# Mutating a minibinder against a calponin-homology domain protein

The target was a calponin-homology (CH) domain-containing protein from a bilaterian animal, and the sequence used may be only part of the full protein.

Target sequence: SLAAMERRQAERRKELMRAQTMPKSSMQAPLEILILFPNANSIKQMLLDWCRAKTRSYEHVDIHNFSSSWSNGMAFCALVHHFFPEAFDYSSLNPSERRHNFDLAFSTAERMVDCPQLLDVDDMVKMREPDWKCVYTYLQEFYRGLVTKGLVKTRGNS

The site combined a largely helical surface with loops near both ends of the target chain, mixing nonpolar and charged side chains. Against it lay an 82-residue helical minibinder.

Starting binder sequence: MSEEFREEVPDVVERLLDFGMELIHAGAVSGAQFLLAVVITYEQNPDPSEEQLEQFKEVAEFLEENGLEEDAEKLLRAIAEQ

Every structure and binding outcome here was computed, and none was measured. Each mutant was made from the best design so far, called the parent, and compared with it.

## E22Q

The E22Q change seemed to hurt predicted binding. In helix 1, the binder's Glu22 had formed a salt bridge with target Arg12, rested against target Leu16 and hydrogen-bonded to target Thr154. Glutamine still touched Thr154 and found a hydrogen bond to the backbone of target Lys153, but being neutral, it could not keep the salt bridge. Since the two side chains are similar in size, the charge probably mattered. The starting design remained the parent.

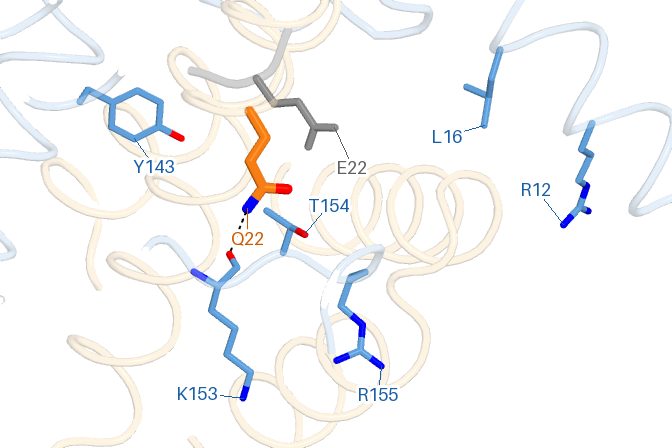
E22Q, with the old side chain in gray, the new one in orange, and target residues including Arg12, Lys153 and Thr154 in blue. Only one of the repeated predictions is pictured each time, with dashes for its possible hydrogen bonds; only those that persist from model to model count as bonds in the text.

## Q33I/T41D

For Q33I/T41D, the computed binding verdict was unfavorable. The binder's Gln33, in helix 2, had hydrogen-bonded to target Asn39 and Ser42. Isoleucine lay against target Leu34 and Asn39, but its side chain cannot make such bonds. Binder Thr41 had only grazed target Ile33, and aspartate found no lasting partner. Either the lost hydrogen bonds or a charge near a nonpolar surface could have been responsible.

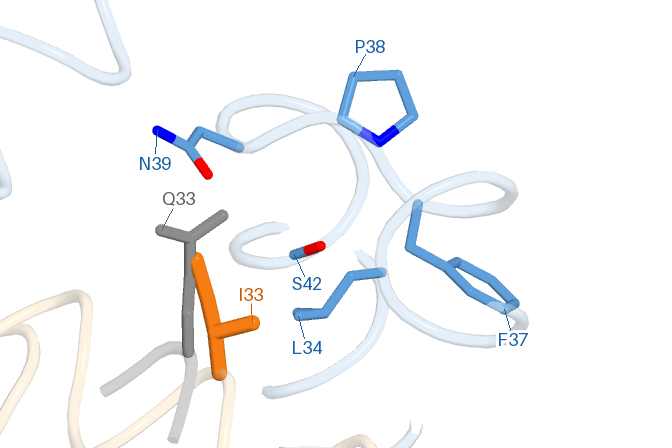
Q33I beside target Leu34, Asn39 and Ser42.

## G27Y

When G27Y was modeled, the complex was greatly destabilized. The binder's Gly27 sat in the loop after helix 1, just brushing target Met17 and Gln20. With tyrosine there, the binder could not be placed reliably, leaving no new contacts to interpret. Glycine fits tight spaces and allows unusual backbone angles, and this turn may have needed either property.

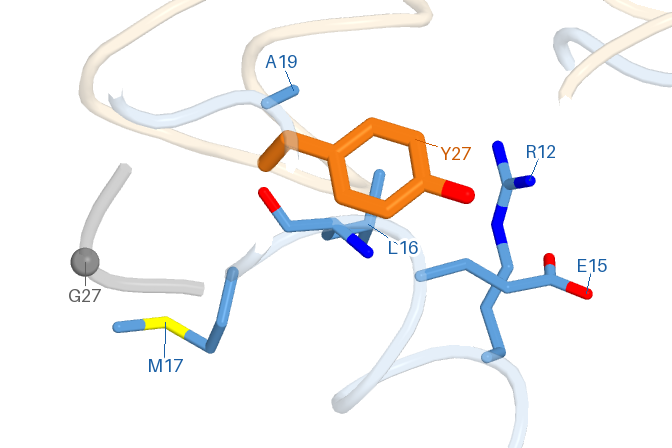
G27Y laid onto the parent's pose, near target Leu16, Met17 and Ala19.

## F19R

In the F19R mutant, the binder's predicted hold on the target was weaker. Its Phe19, in helix 1, had leaned on target Thr154, whereas arginine made only glancing contact with target Arg155. The binder shifted, and its Glu22 and Leu68 lost their respective hydrogen bond and packing with Thr154. The ring may have helped seat the target's C-terminal tail, a job less suited to a positive side chain beside Arg155.

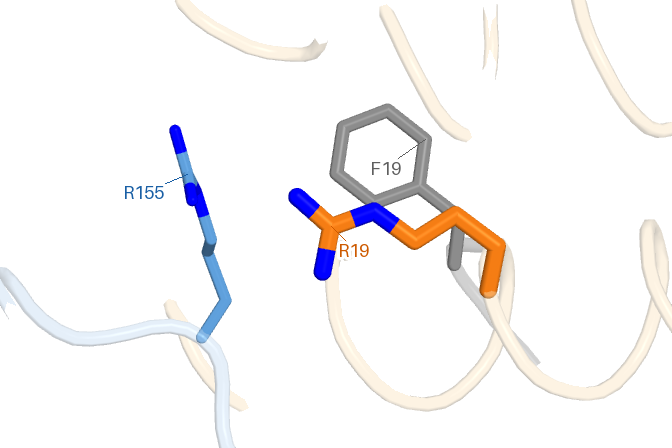
F19R near target Arg155, with the parent laid onto the new pose.

## E22D/Q33I

E22D/Q33I was predicted to be a much weaker binder than the parent. No trustworthy arrangement emerged to replace the one in which binder Glu22 paired with target Arg12 and binder Gln33 bonded to target Asn39 and Ser42. Aspartate keeps the charge of glutamate but is one carbon shorter, so reach may matter too. Its effect could not be separated from that of Q33I.

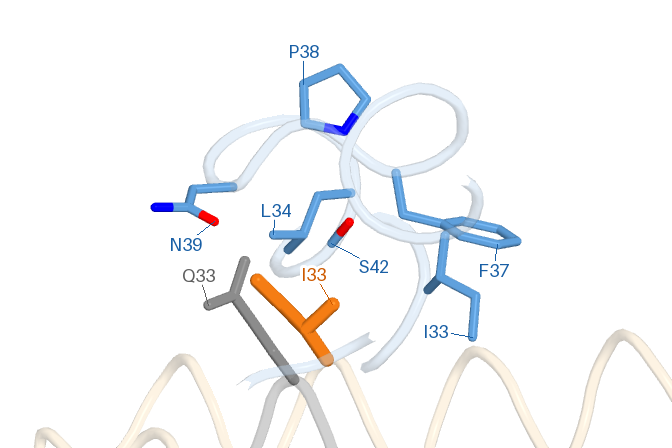
Q33I among target Leu34, Phe37, Asn39 and Ser42.

## P10R/E43K

When P10R/E43K went into the binder, predicted affinity rose. Binder Glu43, in helix 2, had sat near the likewise negative target Asp49, and lysine turned that repulsion into a salt bridge. In helix 1, binder Pro10 had scarcely reached target Arg56, while arginine lay against it despite their shared charge. Elsewhere, binder His25 gained contact with target Val147, and binder Glu14 lost its salt bridge to target Lys54.

The charge reversal offered the simplest explanation, although neither mutation was tested alone. Both were carried forward in the new parent.

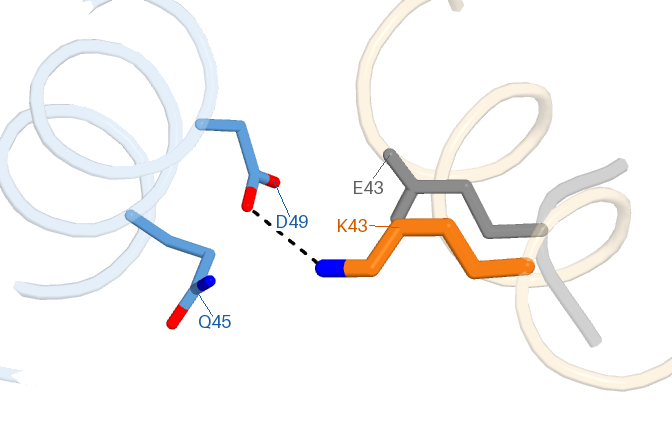
E43K beside target Gln45 and Asp49.

## Q55Y

The Q55Y change appeared to harm modeled binding. The binder's Gln55, in helix 3, had no consistent partner in the parent. Tyrosine reached target Ala29 and Pro30, and binder Val29 gained contact with target Ile43, while binder Glu22 lost touch with target Lys153. These contacts did not explain the decline, a reminder that added packing need not improve a design.

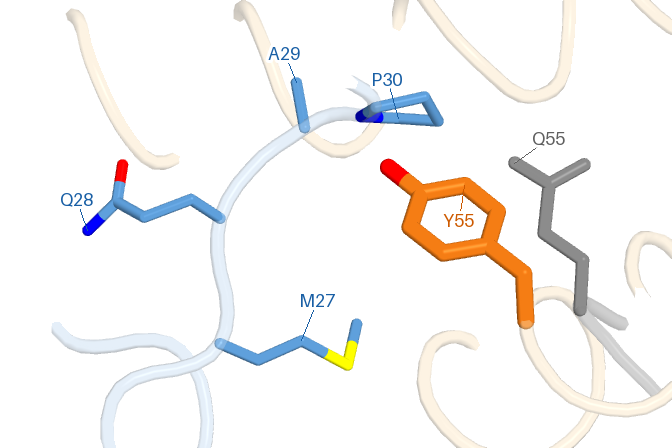
Q55Y beside the target loop from Met27 to Pro30.

## I40E/Q55Y

The predicted verdict on I40E/Q55Y was unfavorable. In helix 2, binder Ile40 had nestled against target Ile33 and Phe37. Glutamate gave up that nonpolar packing and brought a negative charge near target Asp49. The binder moved, its Tyr55 now met target Leu31, and its Gln33 lost the hydrogen bond to target Ser42. An acid looked ill suited here, but Q55Y had already hurt by itself, so the share due to I40E was uncertain.

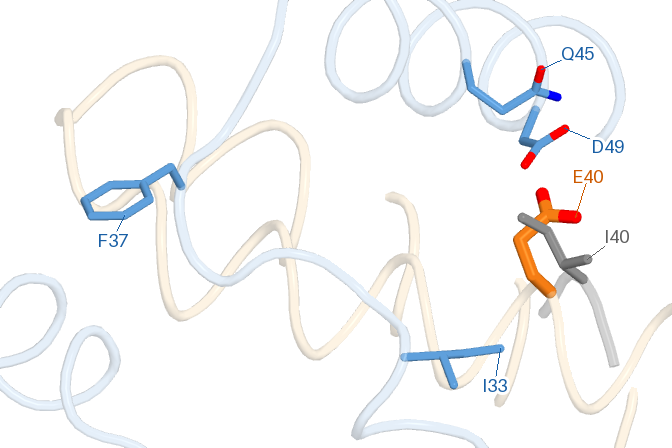
I40E with target Ile33, Phe37, Gln45 and Asp49.

## V29L/F62A

Modeling V29L/F62A gave a severely destabilized complex. In the parent, binder Val29 at the start of helix 2 touched target Asn39, and binder Phe62 in helix 3 lay against target Met27. The mutant had no dependable placement. Leucine might have crowded its position, or removing the ring might have left a gap at the interface or within the binder.

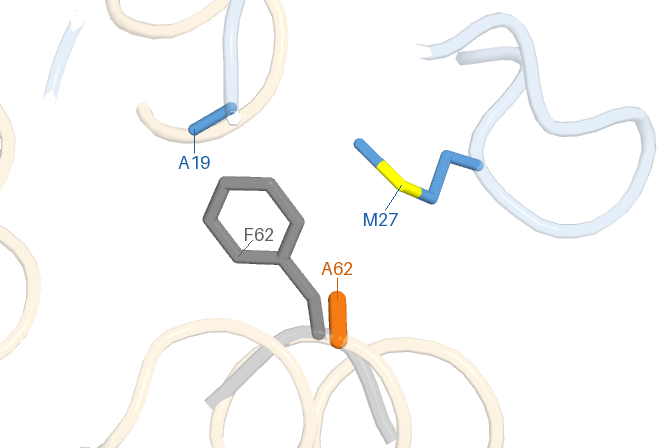
F62A laid onto the parent's pose, with target Ala19 and Met27.

## L36H/F62I

With L36H/F62I, the binder's computed grip was far weaker. Its Leu36, in helix 2, had fitted against target Ser42, Gln45 and Met46. Histidine kept the latter two and hydrogen-bonded to target Asp49, while isoleucine at binder position 62 let go of target Met27. The pose changed, and binder Arg15 parted from target Thr154. The new hydrogen bond apparently could not offset the disturbed packing, though either mutation could have driven the loss.

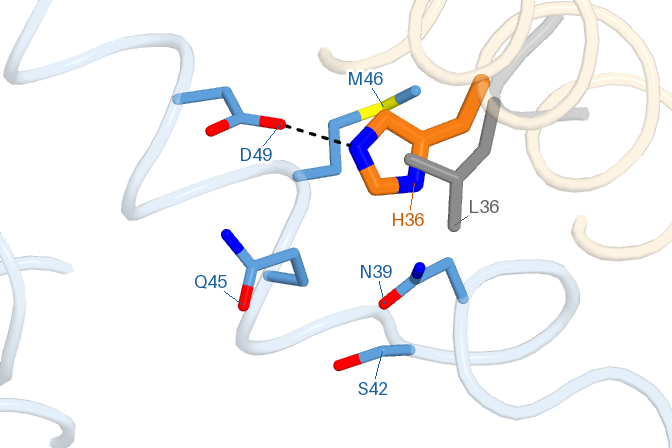
L36H near target Ser42, Gln45, Met46 and Asp49, with the parent laid onto the new pose.

## A26E/K43V

A26E/K43V was modeled as a far weaker binder than the parent. Binder Ala26, at the end of helix 1, had touched target Leu16 and made a backbone hydrogen bond to target Arg13. Glutamate instead paired with target Arg155 in a shifted pose, and binder Glu22 also switched to Arg155 from target Arg12. Valine at binder position 43 removed the salt bridge to target Asp49. The new charge pairs seemed a poor exchange for the old ones.

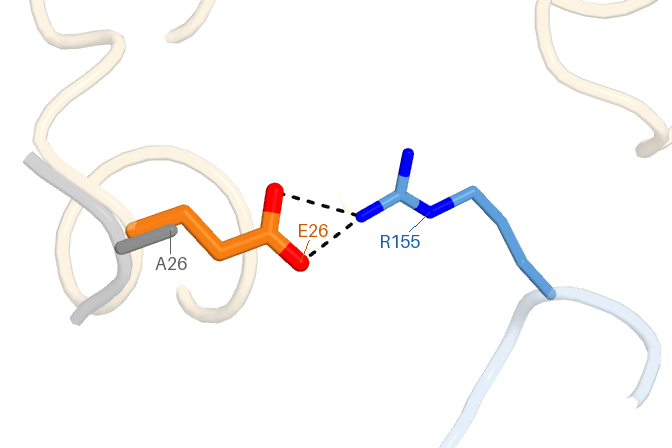
A26E with target Arg155, the parent laid onto the new pose.

## V29Y

Putting V29Y into the binder lowered its predicted affinity. Valine had touched target Asn39, whereas tyrosine settled against target Ile43. The binder was displaced, and helix 1 lost contacts with target Leu16, Lys153 and Thr154. Together with the earlier mutant containing V29L, this suggested limited room for anything larger than valine.

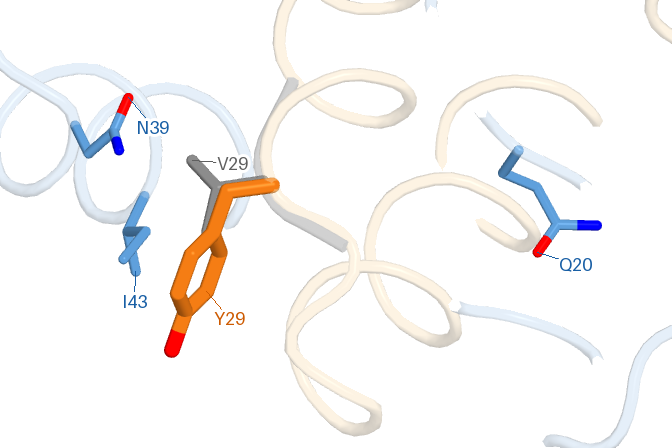
V29Y among target Gln20, Asn39 and Ile43.

## L23F/F34Y

The L23F/F34Y pair seemed to weaken computed binding. Binder Leu23, in helix 1, had rested on target Leu16, but phenylalanine met target Met22. In helix 2, binder Phe34 had touched target Met27, but tyrosine met target Met22 and Ser26. The repositioned binder gained contacts with target Gly156, while its Arg15 lost those with target Thr154. Extra bulk at either position may have forced the move.

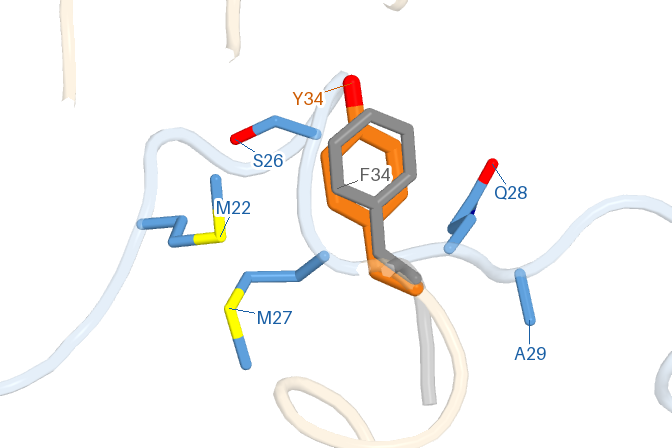
F34Y near target Met22, Ser26 and Met27.

## L16I

For L16I, the predicted binding verdict was favorable. Neither leucine nor isoleucine at this helix 1 position made sustained contact with the target. The differences lay elsewhere: binder Val29, Phe34 and Val39 gained contacts with target Ile43, Gln28 and Asp49, respectively, while binder Arg15, Phe19 and Glu22 lost some packing.

Isoleucine branches closer to the backbone than leucine and may have adjusted how the binder's helices sat together, though the contacts did not establish this. L16I joined P10R/E43K in the new parent.

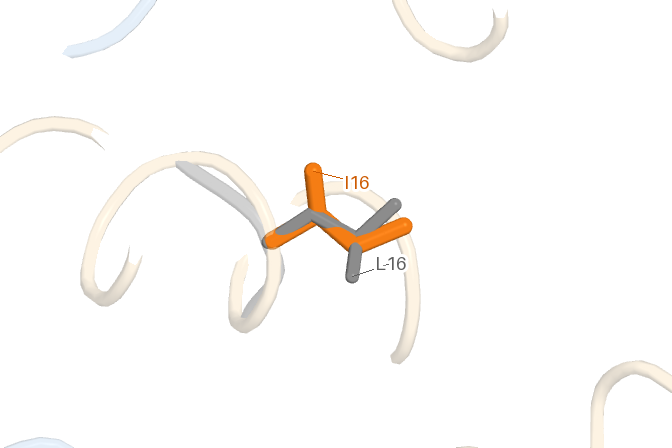
L16I, with no target residue close enough to be drawn.

## H25M/G31W

Once H25M/G31W was modeled, the complex was strongly destabilized. Binder His25, in helix 1, had lain against target Tyr143 and Val147, and binder Gly31, in helix 2, had skimmed target Pro23. The mutant's position on the target was unresolved. Tryptophan may not have fitted where glycine had been, but losing the histidine ring could also have contributed.

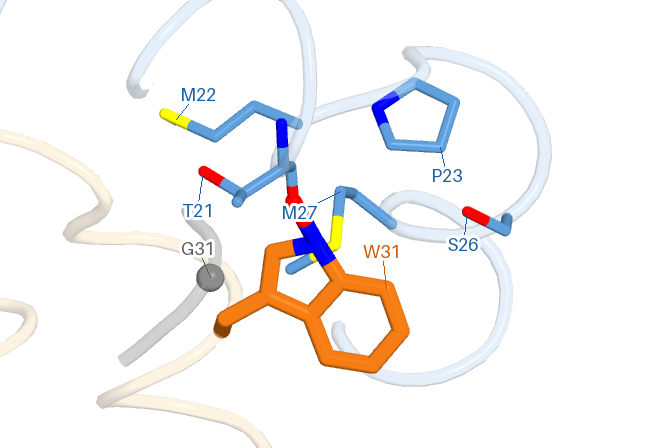
G31W near target Met22, Pro23 and Met27.

## D18A/A26I

In the D18A/A26I mutant, the expected hold on the target was much weaker. Binder Asp18, in helix 1, had hydrogen-bonded to target Trp50 and formed a salt bridge with target Lys54, and an alanine side chain can do neither. Isoleucine added bulk where binder Ala26 had lightly touched target Leu16 and Met17. With no reliable pose, lost polar bonds and crowding both remained plausible causes.

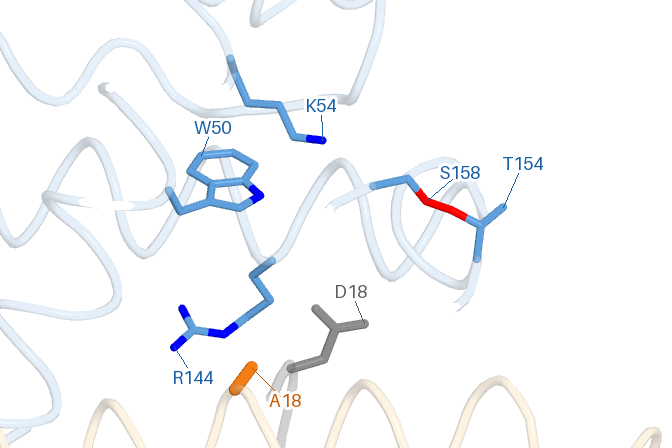
D18A with target residues including Trp50 and Lys54.

## I24L

I24L was predicted to bind far more weakly than the parent. Both side chains, in helix 1, sat against target Ile43 and Met46. Around them, however, the binder gained contacts with target Arg13 and Leu16, while its Leu17 left target Trp50 and its Val29 left target Asn39 and Ile43. As leucine and isoleucine are isomers, this patch probably depended on shape as well as nonpolar character. The parent was kept.

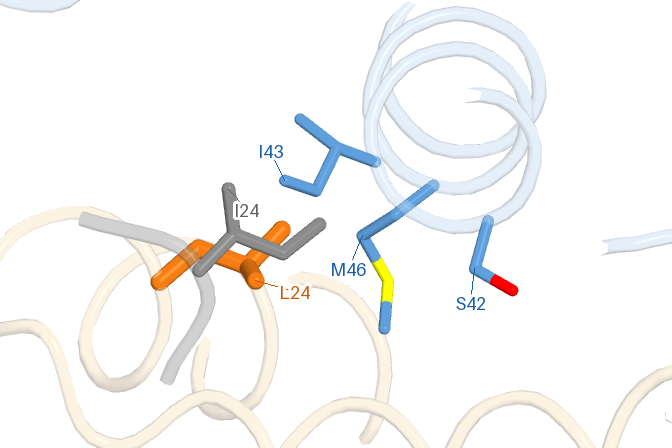
I24L against target Ser42, Ile43 and Met46.

## The final design

The best design was P10R/L16I/E43K, which was predicted to bind far better than the starting design and had a confidently modeled interface.

Final binder sequence: MSEEFREEVRDVVERILDFGMELIHAGAVSGAQFLLAVVITYKQNPDPSEEQLEQFKEVAEFLEENGLEEDAEKLLRAIAEQ

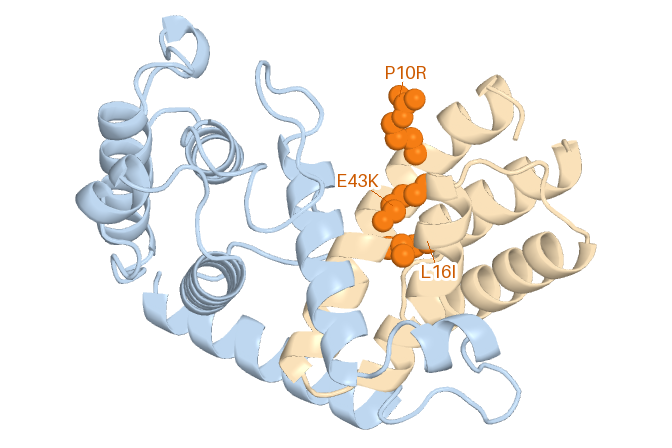
The whole final complex, with the target in pale blue, the binder in pale orange and the side chains changed by P10R/L16I/E43K as orange spheres.

## What this target wants from a binder

The predictions favored a closely fitted nonpolar center. On helix 1, binder Leu17, Met21, Ile24 and His25 covered the target surface around Ile43, Met46, Trp50 and Tyr143, with isoleucine strongly preferred to leucine at position 24. On helix 2, binder Leu36 and Ile40 extended the packing to target Ile33 and Phe37, and binder Phe34 met target Met27.

Around that center, they favored complementary polar groups: binder Asp18 for target Trp50 and Lys54, binder Glu22 for target Arg12, binder Gln33 for target Ser42, and binder Lys43 for target Asp49. Of these, only Glu22 was tested by a single mutation. Single mutants also supported phenylalanine at binder position 19 and, away from the interface, isoleucine at position 16.

The predictions argued against acids near target Asp49, polar replacements for nonpolar packing residues, and tyrosine at binder position 55. They also favored keeping binder positions 26, 27, 29 and 31 small, with the most direct evidence at Gly27 and Val29. Mutants that shifted the binder's pose consistently fared worse, even when they made new contacts.